# Nanobody variants against a DUF3841 domain-containing protein

The starting design was a 126-residue nanobody (VHH), modelled with all three CDR loops against a DUF3841 domain-containing protein from Bacillota.

Target sequence: MKEKIRIWTRQDKNILDVLEKEQRYIVKREYIENKLENCAKYYFEVYSWYTMKASEIVPIPNDVKYPIWVSITPDFMLQRTPGTVILELLVDKDLVIVTDTEKWGRVVNLWYVPLSKEDEEEYDKKLNNYGISNCSNAYISGFYPHLKSEIIKSWSRLFDNSYSLSNLKQGTIWEVKKEWVQKVIR

Starting nanobody: DVQLVESGGGLVQAGGSLRVSCAASGRIPIINDIGWFRQAPGKEREFVAAISWAFGPTYYADSVKGRFTISRDSAKNTVYLQMNSLKPEDTAVYYCAAALPFGDEILTGPEDFNYWGQGTQVTVSS

Predicted starting complex, target first:
Amino acid sequence: MKEKIRIWTRQDKNILDVLEKEQRYIVKREYIENKLENCAKYYFEVYSWYTMKASEIVPIPNDVKYPIWVSITPDFMLQRTPGTVILELLVDKDLVIVTDTEKWGRVVNLWYVPLSKEDEEEYDKKLNNYGISNCSNAYISGFYPHLKSEIIKSWSRLFDNSYSLSNLKQGTIWEVKKEWVQKVIR
Amino acid sequence: DVQLVESGGGLVQAGGSLRVSCAASGRIPIINDIGWFRQAPGKEREFVAAISWAFGPTYYADSVKGRFTISRDSAKNTVYLQMNSLKPEDTAVYYCAAALPFGDEILTGPEDFNYWGQGTQVTVSS
């Protein structure tokens, strides 16, 4: 017996046509490129890591490379904007990967994910000793491969449910199936 | 929580320049984007510019491209908006805003920004 949960996702209105024609929606590379433009390259690097690790938690379909982001509570839901719709979905709870918003914010910004406040302070001191005021520069610059390695290793803490950095959560799923849609908010 | 405090507004002649600042404090690592919105009397709040906090890509409304520059000083947790070639239609209250990360969204709608400063007035005289 599978427990179901209600989730919400804001999507381009064209998703409705895709669901009608194909009964299924997945994120394609071009959607990310069009949305993120000059930031897309950083997200593709993060998503290469994310997809590899997250697929160990929820098996990824063969044709999926990118997650679909969902709200798991109504109060942390993106608002509808022109050209978008919000889909209310009812899905098997086991298909949803839930993560801490602060941990994700650190990963997507190419920052270290600390174990604690004390760990964060110690890592900030380490960066200061290298003259680095912005943790992303340790990752991006190419001059600090050992720091980059430590930062990437810390990202696995995104999936560590033994502790939180915030009380705000969001989720991912690999696909939307038409039969999961309970409501379309236009 | 994140607190945002704007400064640097004022009165300037058309064609002039002005720099506004936004100092951020509190739980900085929970935000992904910091940006500027503006609201002229009788108009809706509109997006002006934003900068990704981590790696610095910038985004501009079409109406300000080439005239305005957003930048950051990570050591001071401060974002700047340098406004050049100012026009009377740039007259507005300028608000600093910050958004929580939500997946891979680029946020430009004011409804998606979670933290707001109190605003600083910019007045451009003809």

Numbering runs sequentially along each chain, without an antibody scheme. Nothing was measured in a lab: the structures were predicted, and each effect was judged from the computed interface.

The binder's CDR1 lay against target E102, R106, N109 and W111, and its CDR2 reached target C39, Y42 and L110. In CDR3, F102 rested against target W69, V70, S71, L78 and Q170, while D104, E105 and D112 faced the positive charges of target K35 and R10.

Each variant was built on, and compared with, the best design so far, called the incumbent. Swapped residues are always the binder's.

## 1. F102P and E105T

F102 lay against the target's W69–S71 strand, L78 and Q170, and E105 formed salt bridges with target R10 and K35. With both swapped, predicted binding was far weaker. No reliable pose emerged. Losing an aromatic ring, losing a charge and constraining the backbone with proline could each have contributed.

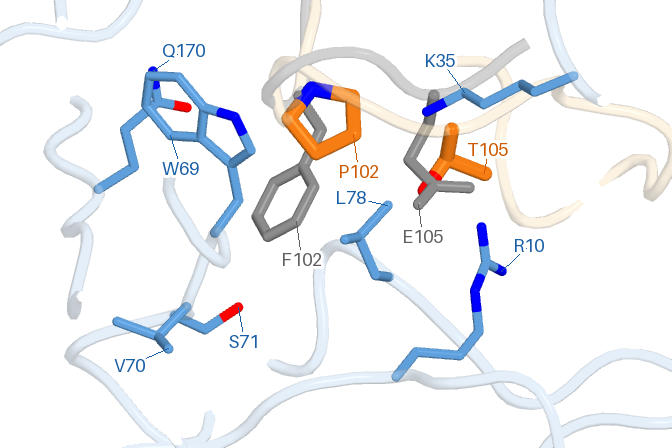
F102P and E105T with target R10, K35, W69 and L78; close-ups show old side chains in gray, new ones in orange and target residues in blue. Dashes in these pictures mark polar contacts in a single prediction; the description keeps to bonds found in a majority of the models.

## 2. P57F

P57 in CDR2 touched target C39. Phenylalanine here was expected to enhance affinity, and the variant became the incumbent. F57 reached target N38 and Y42 as well as C39, so the larger ring probably covered more of this helix.

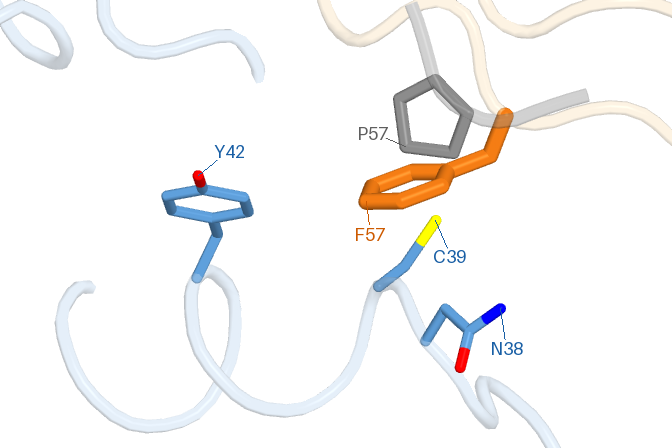
P57F with target N38, C39 and Y42.

## 3. F55S, F102H and E111H

F55 nestled among target Y42, V108, N109, L110 and I140. F102 occupied its site by target W69, and E111 leaned on target Q79. Predicted affinity was essentially unchanged, and the incumbent stayed.

S55 touched only target C39, H102 kept target F76 and L78, and H111 gained a backbone hydrogen bond to target Q79. New backbone bonds from A54 to target N109 and from I106 to target R10 may have offset the lost packing.

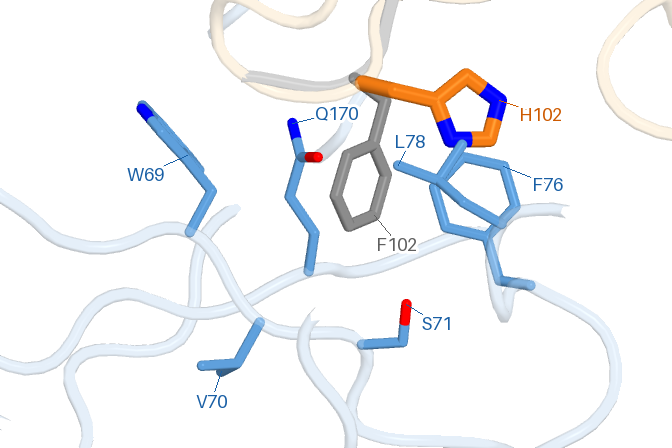
F102H with target W69, F76, L78 and Q170.

## 4. F55N, G103M and D112V

F55 packed around target Y42 and L110, G103's backbone hydrogen-bonded to target W104 and Q170, and D112 paired with target R10. The variant ranked far worse. The model could not place it with confidence. Since serine had been tolerated at 55 in variant 3, crowding at 103 or the lost charge at 112 seemed likelier causes, though neither was isolated.

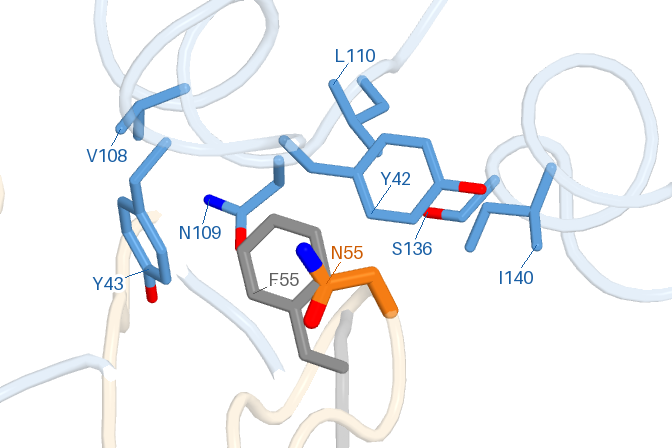
F55N with target Y42, L110 and I140.

## 5. E105T

E105 bridged target R10 and K35 and touched target L78. Threonine was predicted to bind far worse. Only its L78 contact survived, and the pose shifted. The carboxylate probably held CDR3 against the basic pair, which a short, neutral side chain could not do. This loss alone could have accounted for variant 1.

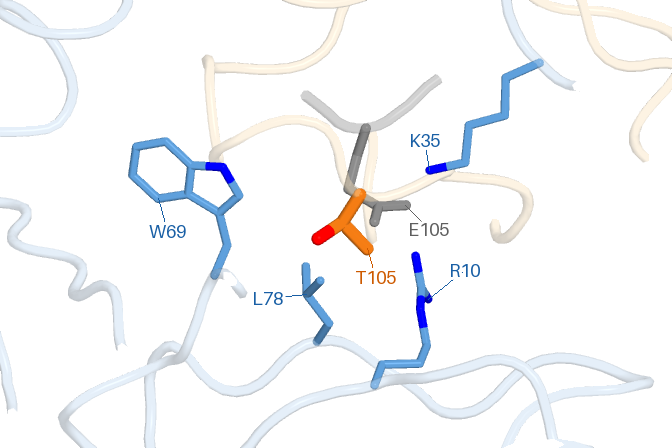
E105T with target R10, K35 and L78.

## 6. R27Y and D104E

R27 formed salt bridges with target E102 and E120, close to the like-charged target R106. D104 paired with target K35, packed against target Y43 and Y47, and hydrogen-bonded to the latter. Predicted affinity was much lower after the swaps.

Y27 hydrogen-bonded to target E102 but offered no charge. E104 kept its charge yet lost aspartate's partners, lying against target W69 instead. The site may have been too tight for the longer acid, although either swap could have been responsible.

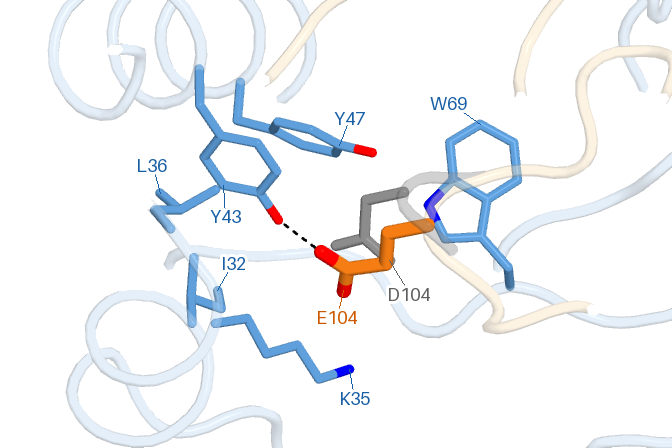
D104E with target K35, Y43, Y47 and W69.

## 7. P29A and D104G

P29 rested on target R106 and W111, and D104 engaged target K35, Y43 and Y47. This pair was expected to reduce affinity. A29 retained only W111, G104 merely grazed its surroundings, and G103 lost its bond to target W104. Removing aspartate's polar interactions was a plausible cost, inseparable here from that of P29A.

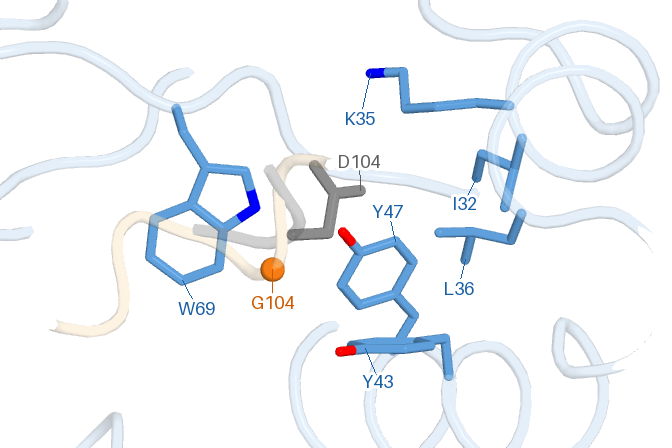
D104G with target K35, Y43 and Y47.

## 8. R27D, Y59W and I106N

R27 paired with target E102 and E120, Y59 brushed target C39, and I106 packed against target L36. The variant ranked well below the incumbent. Neither D27 nor W59 held a lasting contact, and N106 only skimmed target K35. Placing an acid near the target's glutamates may have hurt, as may losing isoleucine's hydrophobic packing.

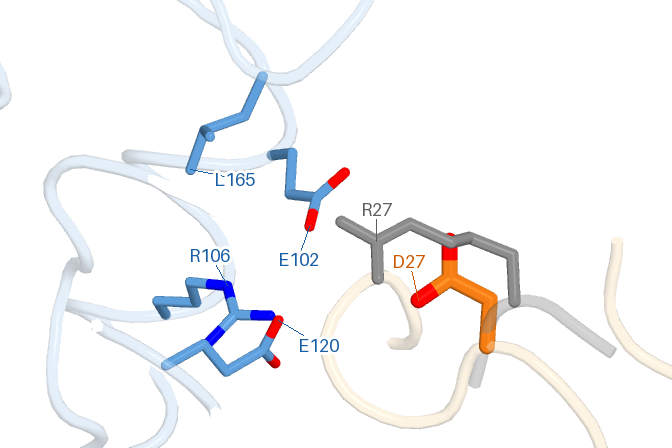
R27D with target E102, R106 and E120.

## 9. L100H and E111G

L100 lightly touched target F76 and L168, while E111 lay against target Q79. Predicted binding was stronger, so both swaps were carried forward.

H100 packed against target L168, G111 made only slight contact with target Q79, and L107 gained target L78, though F57 lost target Y42. A closer fit at 100 or a more flexible backbone at 111 may have helped CDR3 settle.

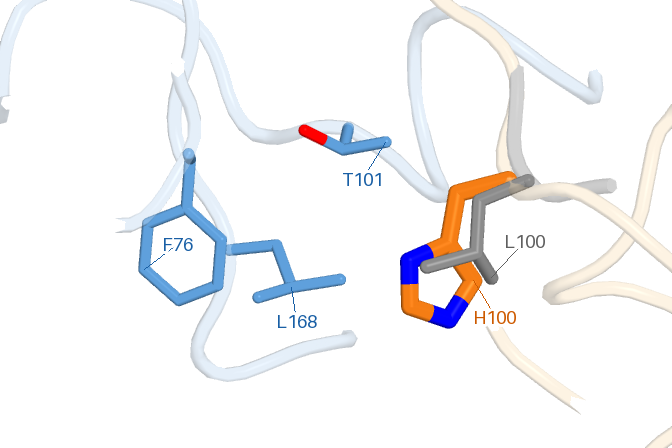
L100H with target F76, T101 and L168.

## 10. A99S

A99 had no persistent contact with the target. With serine, the design ranked worse. S99 made no such contact either, but P101 lost a backbone hydrogen bond to target Q170. This suggested an indirect effect on the shape of CDR3.

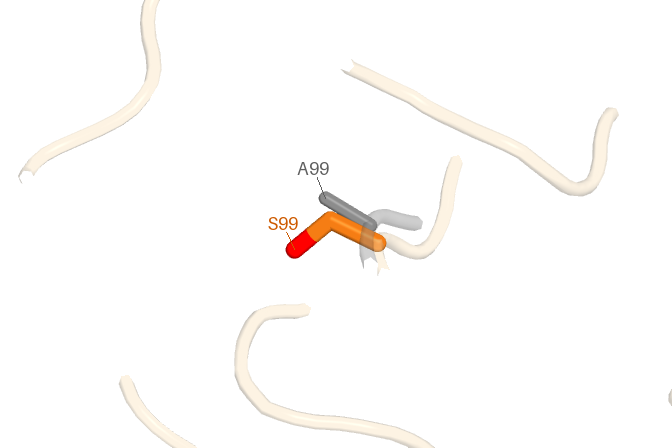
A99S, with no target residue near enough to draw.

## 11. E105T

In the updated incumbent, E105 still bridged target R10 and K35. Threonine lowered predicted affinity again, though less sharply than before. T105 hardly reached those residues or target L78, and G103 lost its bond to target W104. The repeat supported a need for negative charge here.

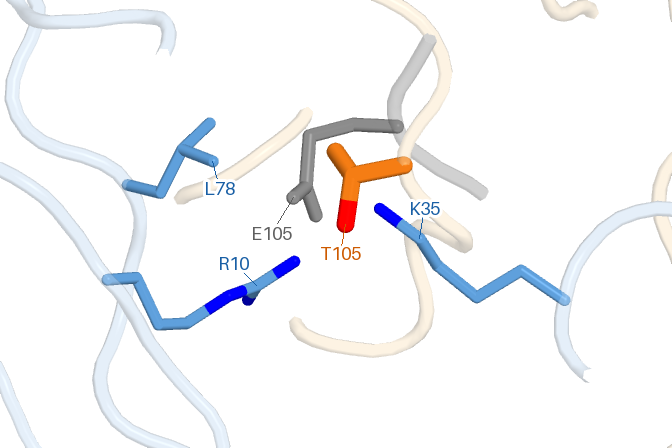
E105T with target R10, K35 and L78.

## 12. P29A

P29 now packed against target R106. Alanine alone gave weaker predicted binding. A29 touched target W111 instead, while W53 lost that tryptophan and P101 lost its bond to target Q170. Proline may have helped position CDR1 in this sequence context.

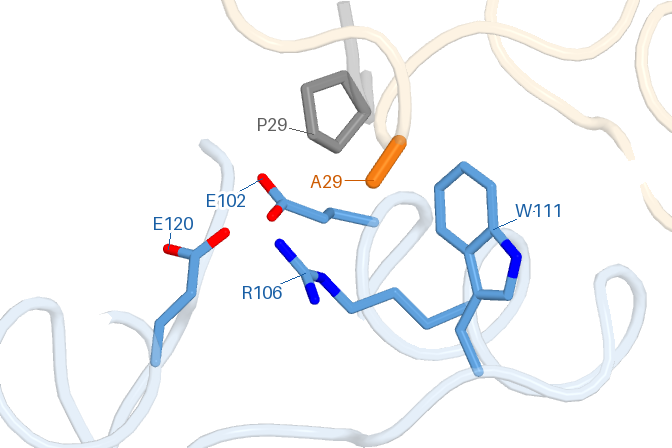
P29A with target R106 and W111.

## 13. N32F, F102P and E105T

N32 hydrogen-bonded to target N109, F102 packed by target W69 and L78, and E105 bridged target R10 and K35. The combination was expected to reduce affinity greatly.

The pose moved, with F32 against target Y43 and V108. P102 and T105 kept only glancing contacts, and the backbone bonds from P101 and G103 disappeared. As in variant 1, the CDR3 swaps were the likely cause.

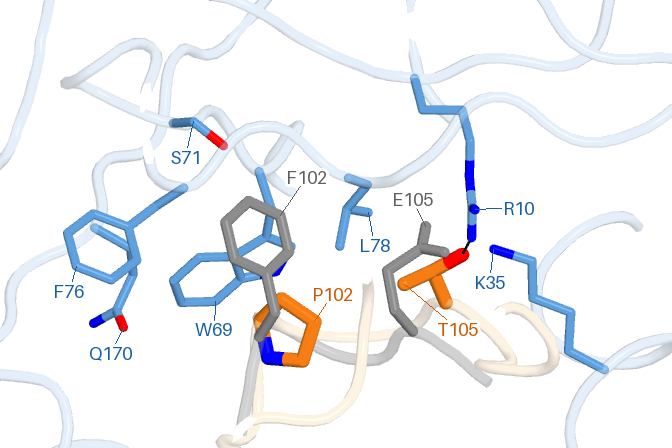
F102P and E105T with target R10, K35, W69 and L78.

## 14. P29A and N32F

P29 touched target R106, and N32 bonded to target N109. The variant ranked about level with the incumbent and was not kept. Neither new side chain held a consistent target contact. N32F apparently offset the cost of P29A, but the contacts did not show how.

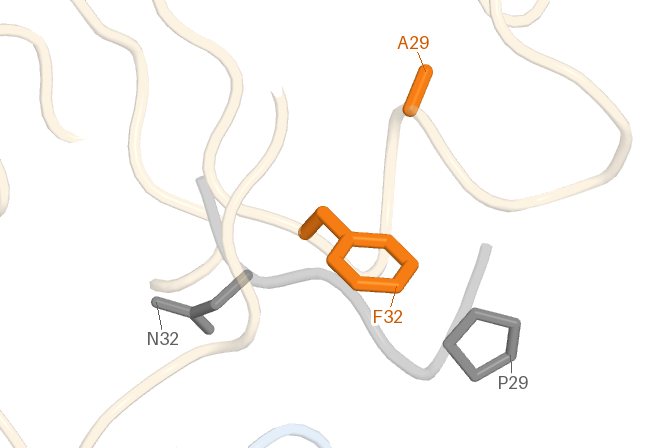
P29A and N32F, with the old binder laid onto the new pose and no target residue near enough to draw.

## 15. P29A, N32F and P101R

The previous pair, which removed contacts with target R106 and N109, was joined by P101R. P101 packed against target T101 and G105, its backbone bonded to target Q170. This variant was predicted to bind better and became the incumbent.

R101 kept the backbone bond and lay along target W104, G105 and V108. In CDR1, I28, I30 and I31 gained packing, although A29 and F32 stayed out of steady contact. Comparison with variant 14 credited the gain to P101R. With no salt bridge seen, arginine probably helped through its long chain.

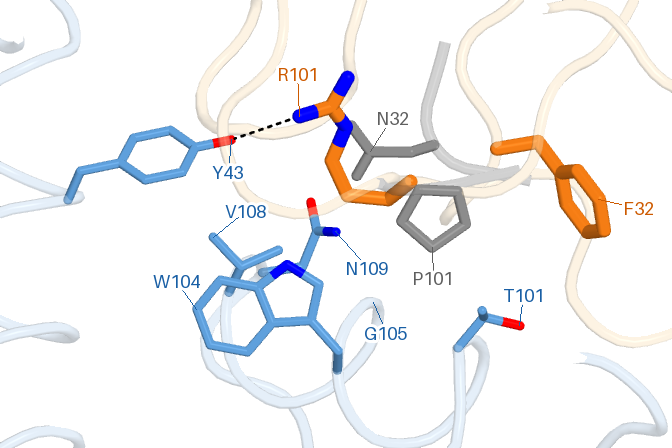
P101R and N32F with target W104, G105, V108 and N109.

## 16. L107F

L107 packed against target L78. Predicted affinity was lower with phenylalanine, and the incumbent stayed. F107 scarcely touched target R10 or L78, suggesting that the flat, bulky ring fitted less well than leucine.

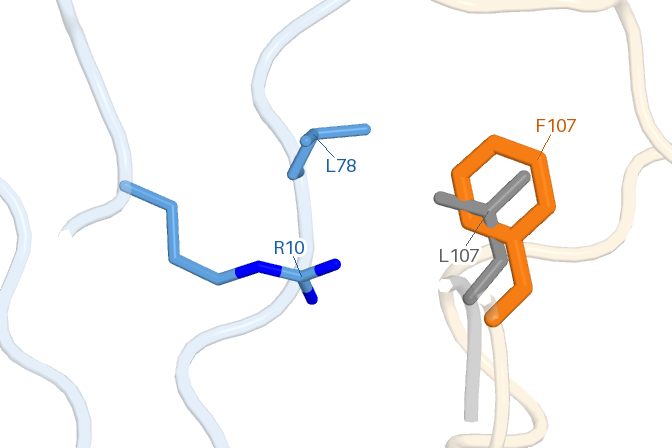
L107F with target R10 and L78.

## Final design

Variant 15 was the overall best, carrying P29A, N32F, P57F, L100H, P101R and E111G. It ranked far better than the start, and its interface was predicted with confidence.

Final nanobody: DVQLVESGGGLVQAGGSLRVSCAASGRIAIIFDIGWFRQAPGKEREFVAAISWAFGFTYYADSVKGRFTISRDSAKNTVYLQMNSLKPEDTAVYYCAAAHRFGDEILTGPGDFNYWGQGTQVTVSS

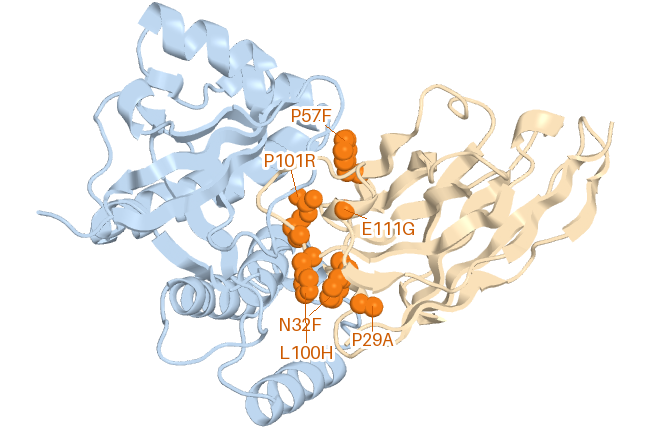
The final complex, with the target in pale blue, the binder in pale orange and side chains that differ from the start as orange spheres.

## What the target wants

The predictions favored an acidic CDR3 facing target R10 and K35. E105 had the clearest evidence. Support for D104, D112 and a side-chain-free G103 came only from combined swaps, as did support for R27 opposite target E102 and E120.

Around that polar core, they favored close packing: an aromatic at 57 by target C39, a long side chain at 101 along target W104 and V108, and leucine at 107 against target L78. H100 and G111 helped as a pair. F55 and F102 packed extensively, yet were replaceable in one combination.

The models disfavored E105T, A99S, L107F and P29A without N32F. Every variant with proline at 102, a replacement for R27 or D104, or methionine at 103 also fell behind, though none of those swaps was tested alone.